# An antibody Fv against the tetracenomycin acyl carrier protein

A small, acidic protein offers an antibody limited hydrophobic surface, and burying any of its polar groups costs water that the binder has to replace. That is the problem posed by the tetracenomycin polyketide synthase acyl carrier protein from Streptomyces, where the site mixes helices and loops, leucines and charged side chains. Nothing here is measured at the bench: the structures and the effect of every mutation are computed predictions.

Target sequence: MPQIGLPRLVEIIRECAGDPDERDLDGDILDVTYQDLGYDSIALLEISAKLEQDLGVSIPGEELKTPRHTLHLVNTETAGEVA

Starting Fv: VH: EVQLVQSGAEVKKPGSSVKVSCKASGGSISNSAISWVRQAPGQGLEWMGAIFPINGNTNYAQKFQGRVTITADESTSTAYMELSSLRSEDTAVYYCARDPYYVVSLDYWGQGTLVTVSS VL: NFMLTQPHSVSESPGKTVTISCTRSSGSGRLLYVQWYQQRPGSAPTTVIYENSKRFSGVPDRFSGSIDSSSNSASLTISGLKTEDEADYYCQSEDSISSAVVFGGGTKLTVL

Structure prediction before any mutation:
Amino acid sequence: MPQIGLPRLVEIIRECAGDPDERDLDGDILDVTYQDLGYDSIALLEISAKLEQDLGVSIPGEELKTPRHTLHLVNTETAGEVA
Amino acid sequence: EVQLVQSGAEVKKPGSSVKVSCKASGGSISNSAISWVRQAPGQGLEWMGAIFPINGNTNYAQKFQGRVTITADESTSTAYMELSSLRSEDTAVYYCARDPYYVVSLDYWGQGTLVTVSS
Amino acid sequence: NFMLTQPHSVSESPGKTVTISCTRSSGSGRLLYVQWYQQRPGSAPTTVIYENSKRFSGVPDRFSGSIDSSSNSASLTISGLKTEDEADYYCQSEDSISSAVVFGGGTKLTVL
């Protein structure tokens, strides 16, 4: 499975939860919490579901904290090789 | 402090393959990526690809897609880079480097491995 | 891939300040999360600045990094130059579209 960086994660977030009203996802967001970006618990569940759909990683929405943390979890997840 | 120790210099003929090793000591590479970067004589740095050893996920630079294979052995804290179909323009010093953040930000570098491709 | 353009060489006297630029070529994407590496002759690179402006462990505070989003460029500034700073300096970022890693062409700093 390929590793992902911040640009791919931003694409996933936009596809399922859209842009936040007052924040620029193309800015320096790596250590900004999803709550501070403007995503509520429903948006985090949608992001969690999309990560599982697209990347095969299972991260509960309540465990999503920052983009840096998400990238760490996604890129270190030990999933099976068959999706 | 992590140290990355690479295998020794190699002399290869065109058309052959080379496999360079990179062993981490003083720490683990399981929770980080390992990148491979090369530098031809008198030239700049060129990224080749990376691996996350914990799950084997790889990413290769488009230029090297199909010729480069990066692998890892977690039990020995060692990553490997294999480059096939060698040409004279592949003569370079090959470096491994660690990225603990998964946004590419190389913190510790190996000492480099000179690979010379000559007929 | 995009390109990161650095000056080929810069020089300055001991005790002075030098700034090395790193400019992303025109096109899509934004220059963000820039790293700077130092390479002395015959040695492996070592990390100086990461994530635009953070100094790596053991790097003196006379090294500083900055980014200017409006000009899509980054700068490494070295104040109080010492002869030991004579080295090649490379900026590095990743492509916002492909996540591919790109290095600048390198800048040779001479301390006269």

Binder residues carry the prefix H: for the heavy chain or L: for the light chain. Residues without a prefix, such as histidine H72 and leucine L30, belong to the target. Numbering is sequential along each chain and follows no antibody scheme. Each design is made from, and compared with, the best so far, which we call the template.

## The heavy-chain loops and the surroundings of R68

The first design combines H:A33→Y in CDR-H1 with H:Y101→D in CDR-H3. The alanine only grazes Q3, and the tyrosine only grazes R68. The predicted effect of the pair on binding is unfavorable. The complex cannot be modelled reliably, so there are no new contacts to read, and neither mutation can be blamed alone.

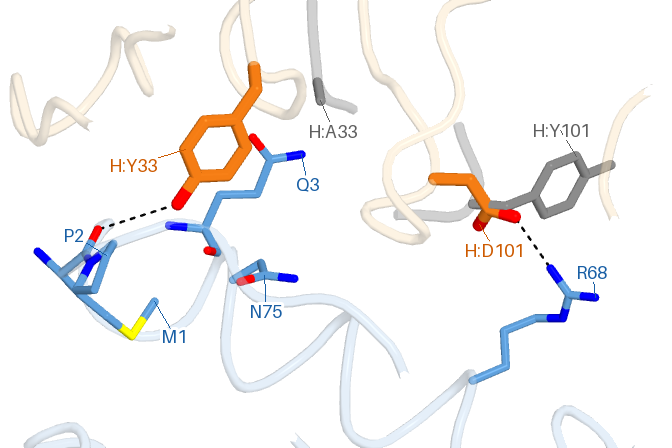
H:A33→Y and H:Y101→D with Q3, R68 and N75, showing old side chains in gray, new ones in orange and target residues in blue. Each close-up shows one of several predicted models, with close polar atoms joined by dashes; the text follows the consensus of the predictions, so the two can differ.

H:N55→D alters a CDR-H2 asparagine that hydrogen bonds to the backbone of N75 and E77. With the aspartate in place, the Fv is predicted to bind less well, and its position on the target becomes uncertain. A likely reason is that an amide can donate hydrogen bonds to backbone carbonyls, while a carboxylate of nearly the same shape cannot.

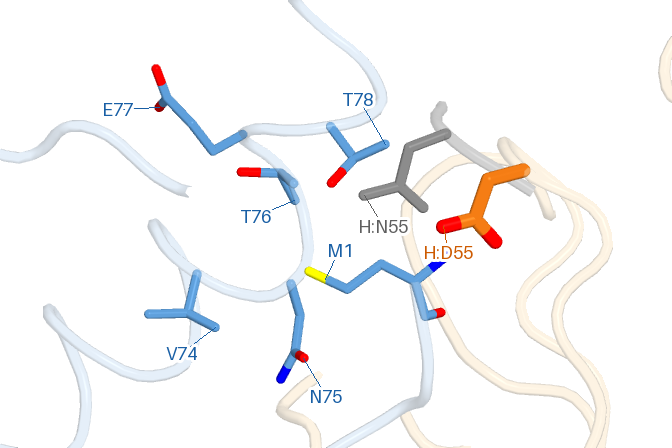
H:N55→D with M1 and the target stretch from V74 to T78.

H:A50→Q lengthens a CDR-H2 side chain that just reaches Q3. Computed binding after this mutation is weaker, and no dependable arrangement of the complex emerges. There may be too little room for glutamine at the base of the loop.

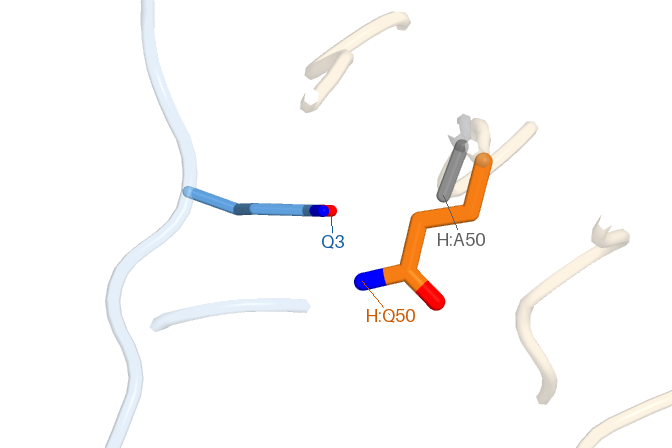
H:A50→Q with the target's Q3.

L:K54→E reverses the charge of a CDR-L2 lysine that lies near another positive residue, R68. The modelled effect is unfavorable, and the docking is too uncertain to interpret. One might have expected a salt bridge, but D31 and the binder's own L:E51 are also in this region, so another carboxylate may create more repulsion than it relieves.

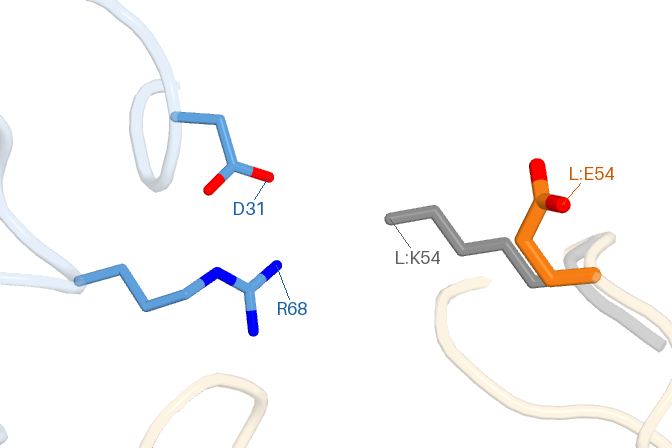
L:K54→E, laid onto the template's pose, with D31 and R68.

H:Y101→K returns to the tyrosine that brushes R68, this time as a single mutation. It leaves the Fv a weaker binder in the prediction, without a well-defined placement. Bringing a positive charge toward the arginine is a plausible cause.

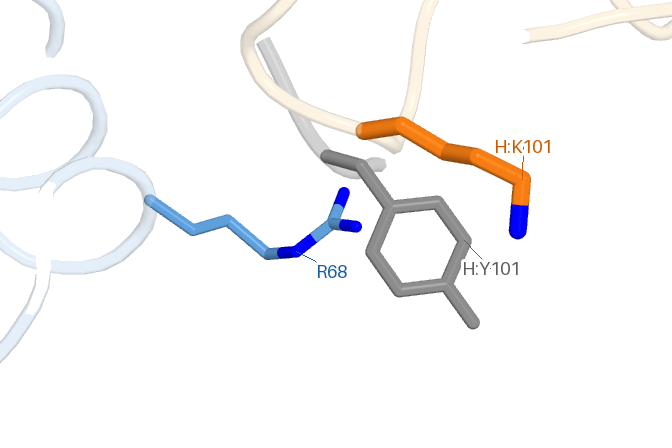
H:Y101→K with the target's R68.

H:F52→H and H:T58→V are made together in CDR-H2. The phenylalanine rests against Q3 and N75, while the threonine lies at the fringe of M1, P2 and Q3. Predicted engagement is reduced relative to the template. With no trustworthy structure and two mutations at once, the cause stays open. The starting Fv remains the template.

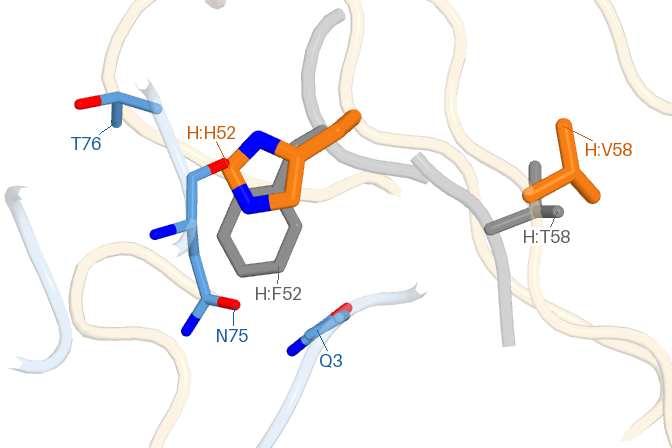
H:F52→H and H:T58→V with Q3, N75 and T76.

## CDR-L3, CDR-H2 and the target's N-terminus

L:D95→Y replaces a CDR-L3 aspartate that has no consistent contact with the target. The predicted effect on binding is about neutral, and the mutation is not kept. Nearby L:I97 now leans on R8, but the tyrosine finds no steady partner either, which probably explains why so large a chemical change matters so little.

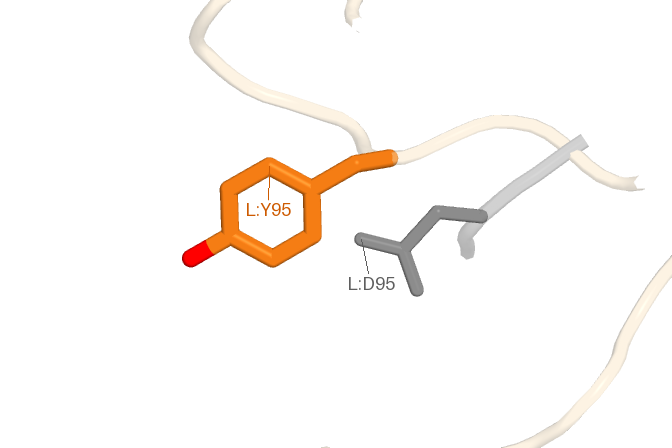
L:D95→Y, with no target residue close enough to be drawn.

H:F52→N exchanges the ring lying against Q3 and N75 for a small amide. With asparagine there, the Fv is expected to bind about as well as before, so the template stands. The new side chain hydrogen bonds to the N75 backbone, H:N59 meets P2, and H:D99 hydrogen bonds to Q3. However, H:N55 loses its bonds to the N75 and E77 backbone, and H:Y102 leaves H72. The gains and losses seem to cancel.

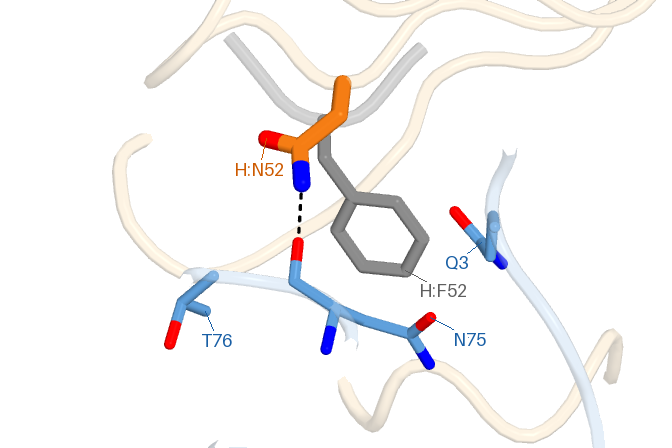
H:F52→N with Q3, N75 and T76.

H:F52→V replaces the same ring with a short, branched hydrocarbon. Predicted binding after this mutation is far stronger, and the design becomes the template. The valine itself hardly reaches Q3 or N75. As with asparagine, H:N59 gains P2 and H:D99 gains Q3, but now H:N55 keeps its bonds and the H:Y102 backbone also bonds to N75. Across the interface, L:Y33 gives up its hydrogen bonds to D28 and the backbone of I29 and L30. Removing the ring probably lets the neighbors settle around the target, and valine, unlike asparagine, does not compete for the N75 backbone.

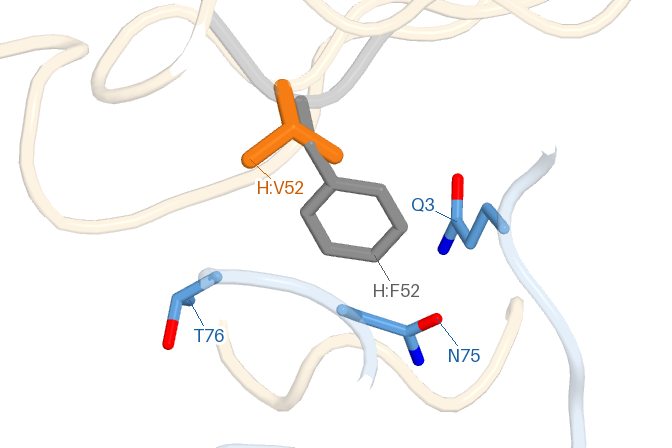
H:F52→V with Q3, N75 and T76.

The next design pairs H:N57→L with L:S99→E. The asparagine hydrogen bonds to the M1 backbone, and the serine lightly contacts I4 and R8. The combination is computed to be unfavorable. The leucine lies along M1, P2 and Q3, while the glutamate meets P7 and bonds to the R8 backbone. The Fv also shifts: H:T58 and H:N59 take up the Q3 backbone, but H:D99 loses Q3, H:Y102 loses its bond to N75, and H:V103 leaves L71. The new contacts apparently fail to repay the displaced ones, though we cannot tell which mutation drives the shift.

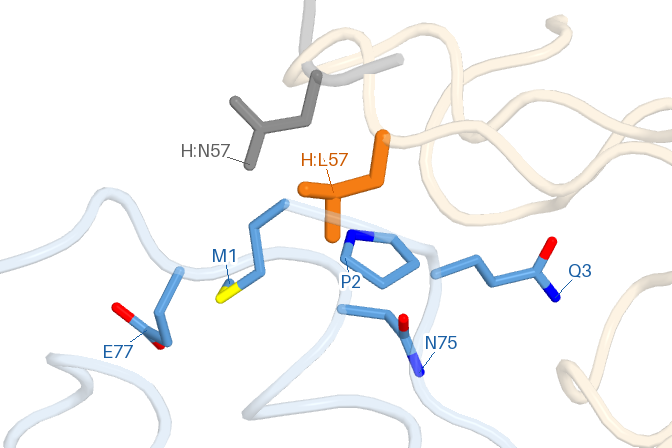
H:N57→L with M1, P2, Q3, N75 and E77.

## CDR-H3

H:Y101→N and H:V103→I change the loop on either side of H:Y102. In the template, the tyrosine at 101 skims R68 and the valine sits against L71. The pair leaves the Fv a stronger predicted binder, and both mutations are carried forward. The asparagine is just as marginal to R68, whereas the isoleucine spans L30 and L71. H:Y102 gains a backbone hydrogen bond to Q3 but loses its packing against N75, and L:E94 withdraws from G5 and P7. Better filling of the leucine patch is an attractive explanation, but no design tests the isoleucine alone.

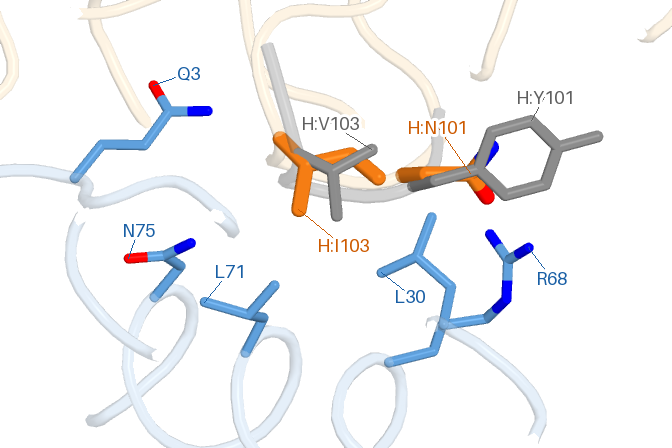
H:Y101→N and H:V103→I with Q3, L30, R68, L71 and N75.

H:Y102→Q removes a ring that lies against H72 and T76, on a residue whose backbone bonds to Q3 and N75. Modelled engagement falls far below that of the template. The backbone bonds survive, the glutamine hydrogen bonds to H72 and contacts N75, and L:E94 regains G5 and P7. The loss therefore seems to come from the ring itself, whose broad, rigid face a flexible amide cannot replace even with an added hydrogen bond.

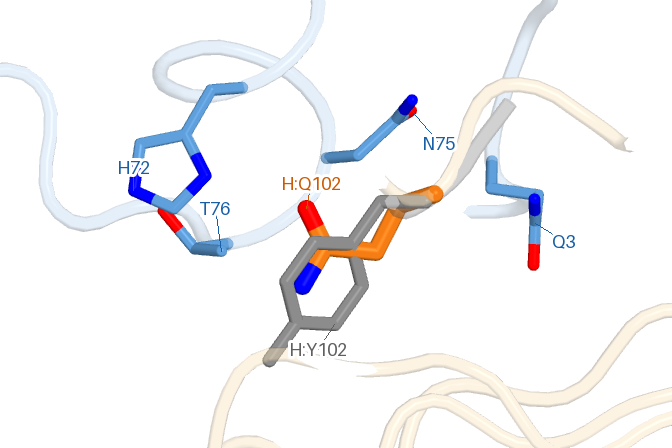
H:Y102→Q with Q3, H72, N75 and T76.

H:V104→F enlarges a residue that scarcely reaches Q3. Its predicted effect on binding is favorable, and it joins the template. The ring covers Q3, I4 and G5. Around it, H:V52 closes on Q3, and L:S99 contacts I4 and hydrogen bonds to the G5 backbone. Glycine leaves the main chain exposed, and the phenylalanine probably fills space over it that valine left empty.

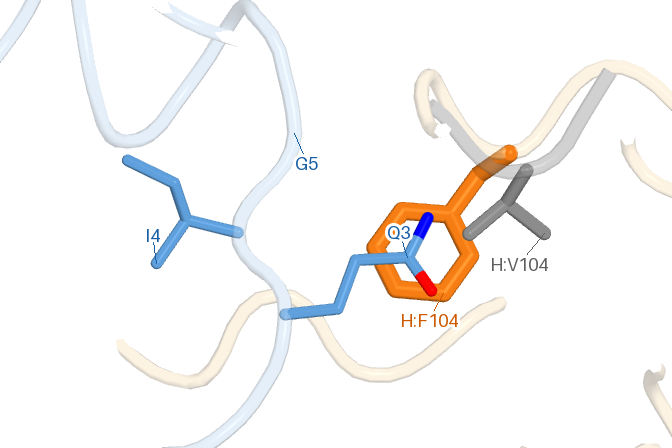
H:V104→F with Q3, I4 and G5.

## The rim of the interface

L:E51→R reverses a CDR-L2 glutamate that touches L30 and forms a salt bridge with R68, although it also lies near the acidic D31. With arginine in place, the Fv is predicted to bind far worse. The new residue keeps L30 and pairs with D28, but puts its charge beside R68. H:N101 bonds to R68, H:N59 meets Q3, and H:I103 trades L71 for L30, while L:L32 loses V10 and L:Y33 loses L30. The target's overall acidity is a poor guide here, since the local pairing with R68 and the packing around it appear to matter more.

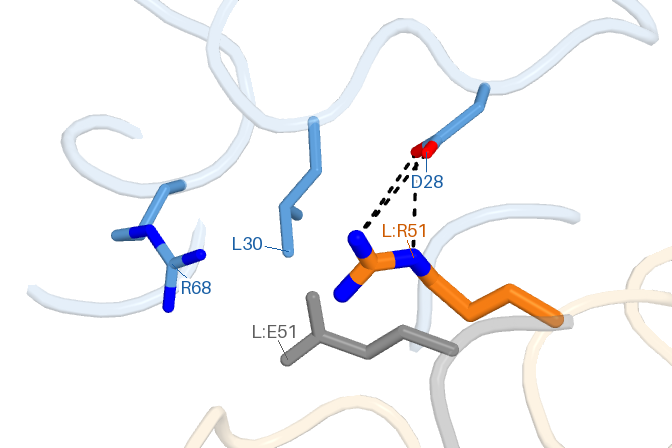
L:E51→R with D28, L30 and R68.

H:I54→Y puts a ring on CDR-H2 where the isoleucine makes only glancing contact with T76 and T78. Computed binding after the mutation is weaker. The tyrosine does settle against both threonines, and L:L32 gains P7, but L:Y33 loses L6 and L:S99 releases I4 and G5. Extra bulk at one edge may loosen the fit at the other.

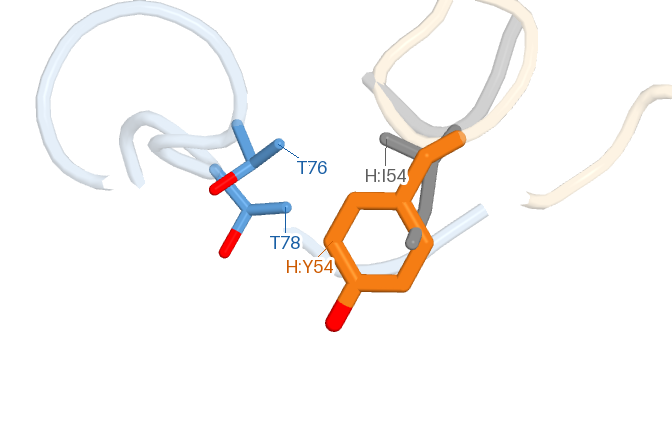
H:I54→Y with T76 and T78.

L:L32→K puts a charge in place of a CDR-L1 leucine that rests on V10 and D26. The prediction is unfavorable, and the template stays. The lysine lies against P7 and V10 and forms a salt bridge with D26, but it also approaches R14. L:Y33 gains a hydrogen bond to the L30 backbone and L:S96 bonds to E11, while L:S99 again loses I4 and G5. Repulsion from R14, the cost of desolvating lysine and the lost serine contacts could together outweigh the salt bridge.

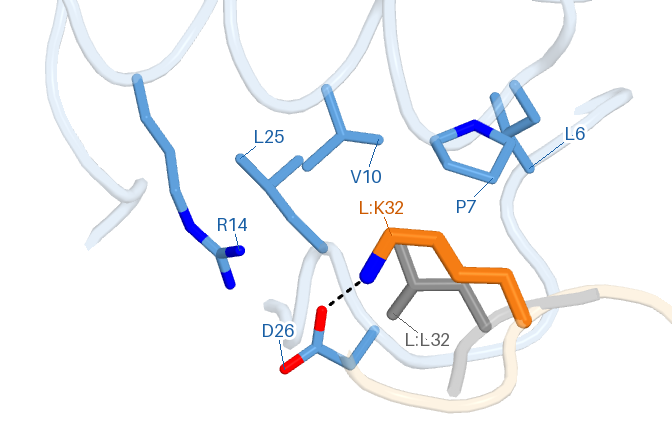
L:L32→K with P7, V10, R14 and D26.

## The whole interface

The best design of the series carries H:F52→V, H:Y101→N, H:V103→I and H:V104→F, with the light chain unchanged. It is predicted to bind far better than the starting Fv, and its interface is modelled with confidence.

Final Fv: VH: EVQLVQSGAEVKKPGSSVKVSCKASGGSISNSAISWVRQAPGQGLEWMGAIVPINGNTNYAQKFQGRVTITADESTSTAYMELSSLRSEDTAVYYCARDPNYIFSLDYWGQGTLVTVSS VL: NFMLTQPHSVSESPGKTVTISCTRSSGSGRLLYVQWYQQRPGSAPTTVIYENSKRFSGVPDRFSGSIDSSSNSASLTISGLKTEDEADYYCQSEDSISSAVVFGGGTKLTVL

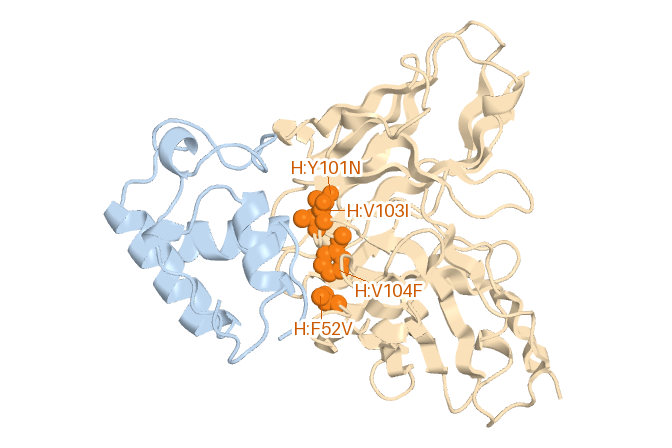
The whole final complex, with the target in pale blue, the binder in pale orange and the side chains that differ from the start as orange spheres.

The predictions favor a CDR-H3 that presents large, mostly nonpolar side chains: a tyrosine at H:102 against H72 and T76, an aliphatic residue at H:103 against L71, and a phenylalanine at H:104 over Q3, I4 and G5. Isoleucine at H:103 and neutral asparagine at H:101 are supported only as a pair. At H:52 the preference is for a small, nonpolar residue, which appears to leave room for H:D99 to bond to Q3 and for the H:N55 amide to hold the backbone of N75 and E77.

On the light chain, the predictions favor keeping glutamate at L:51 opposite R68, lysine at L:54, where it pairs with D31 in the final model, and leucine at L:32 against V10. They argue against reversing those charges, putting lysine at H:101 or L:32 or aspartate at H:55, adding bulk at H:50 or H:54, and trading the H:Y102 ring for an amide. On this surface, a new salt bridge or hydrogen bond has to be weighed against the charges beside it and the contacts it displaces.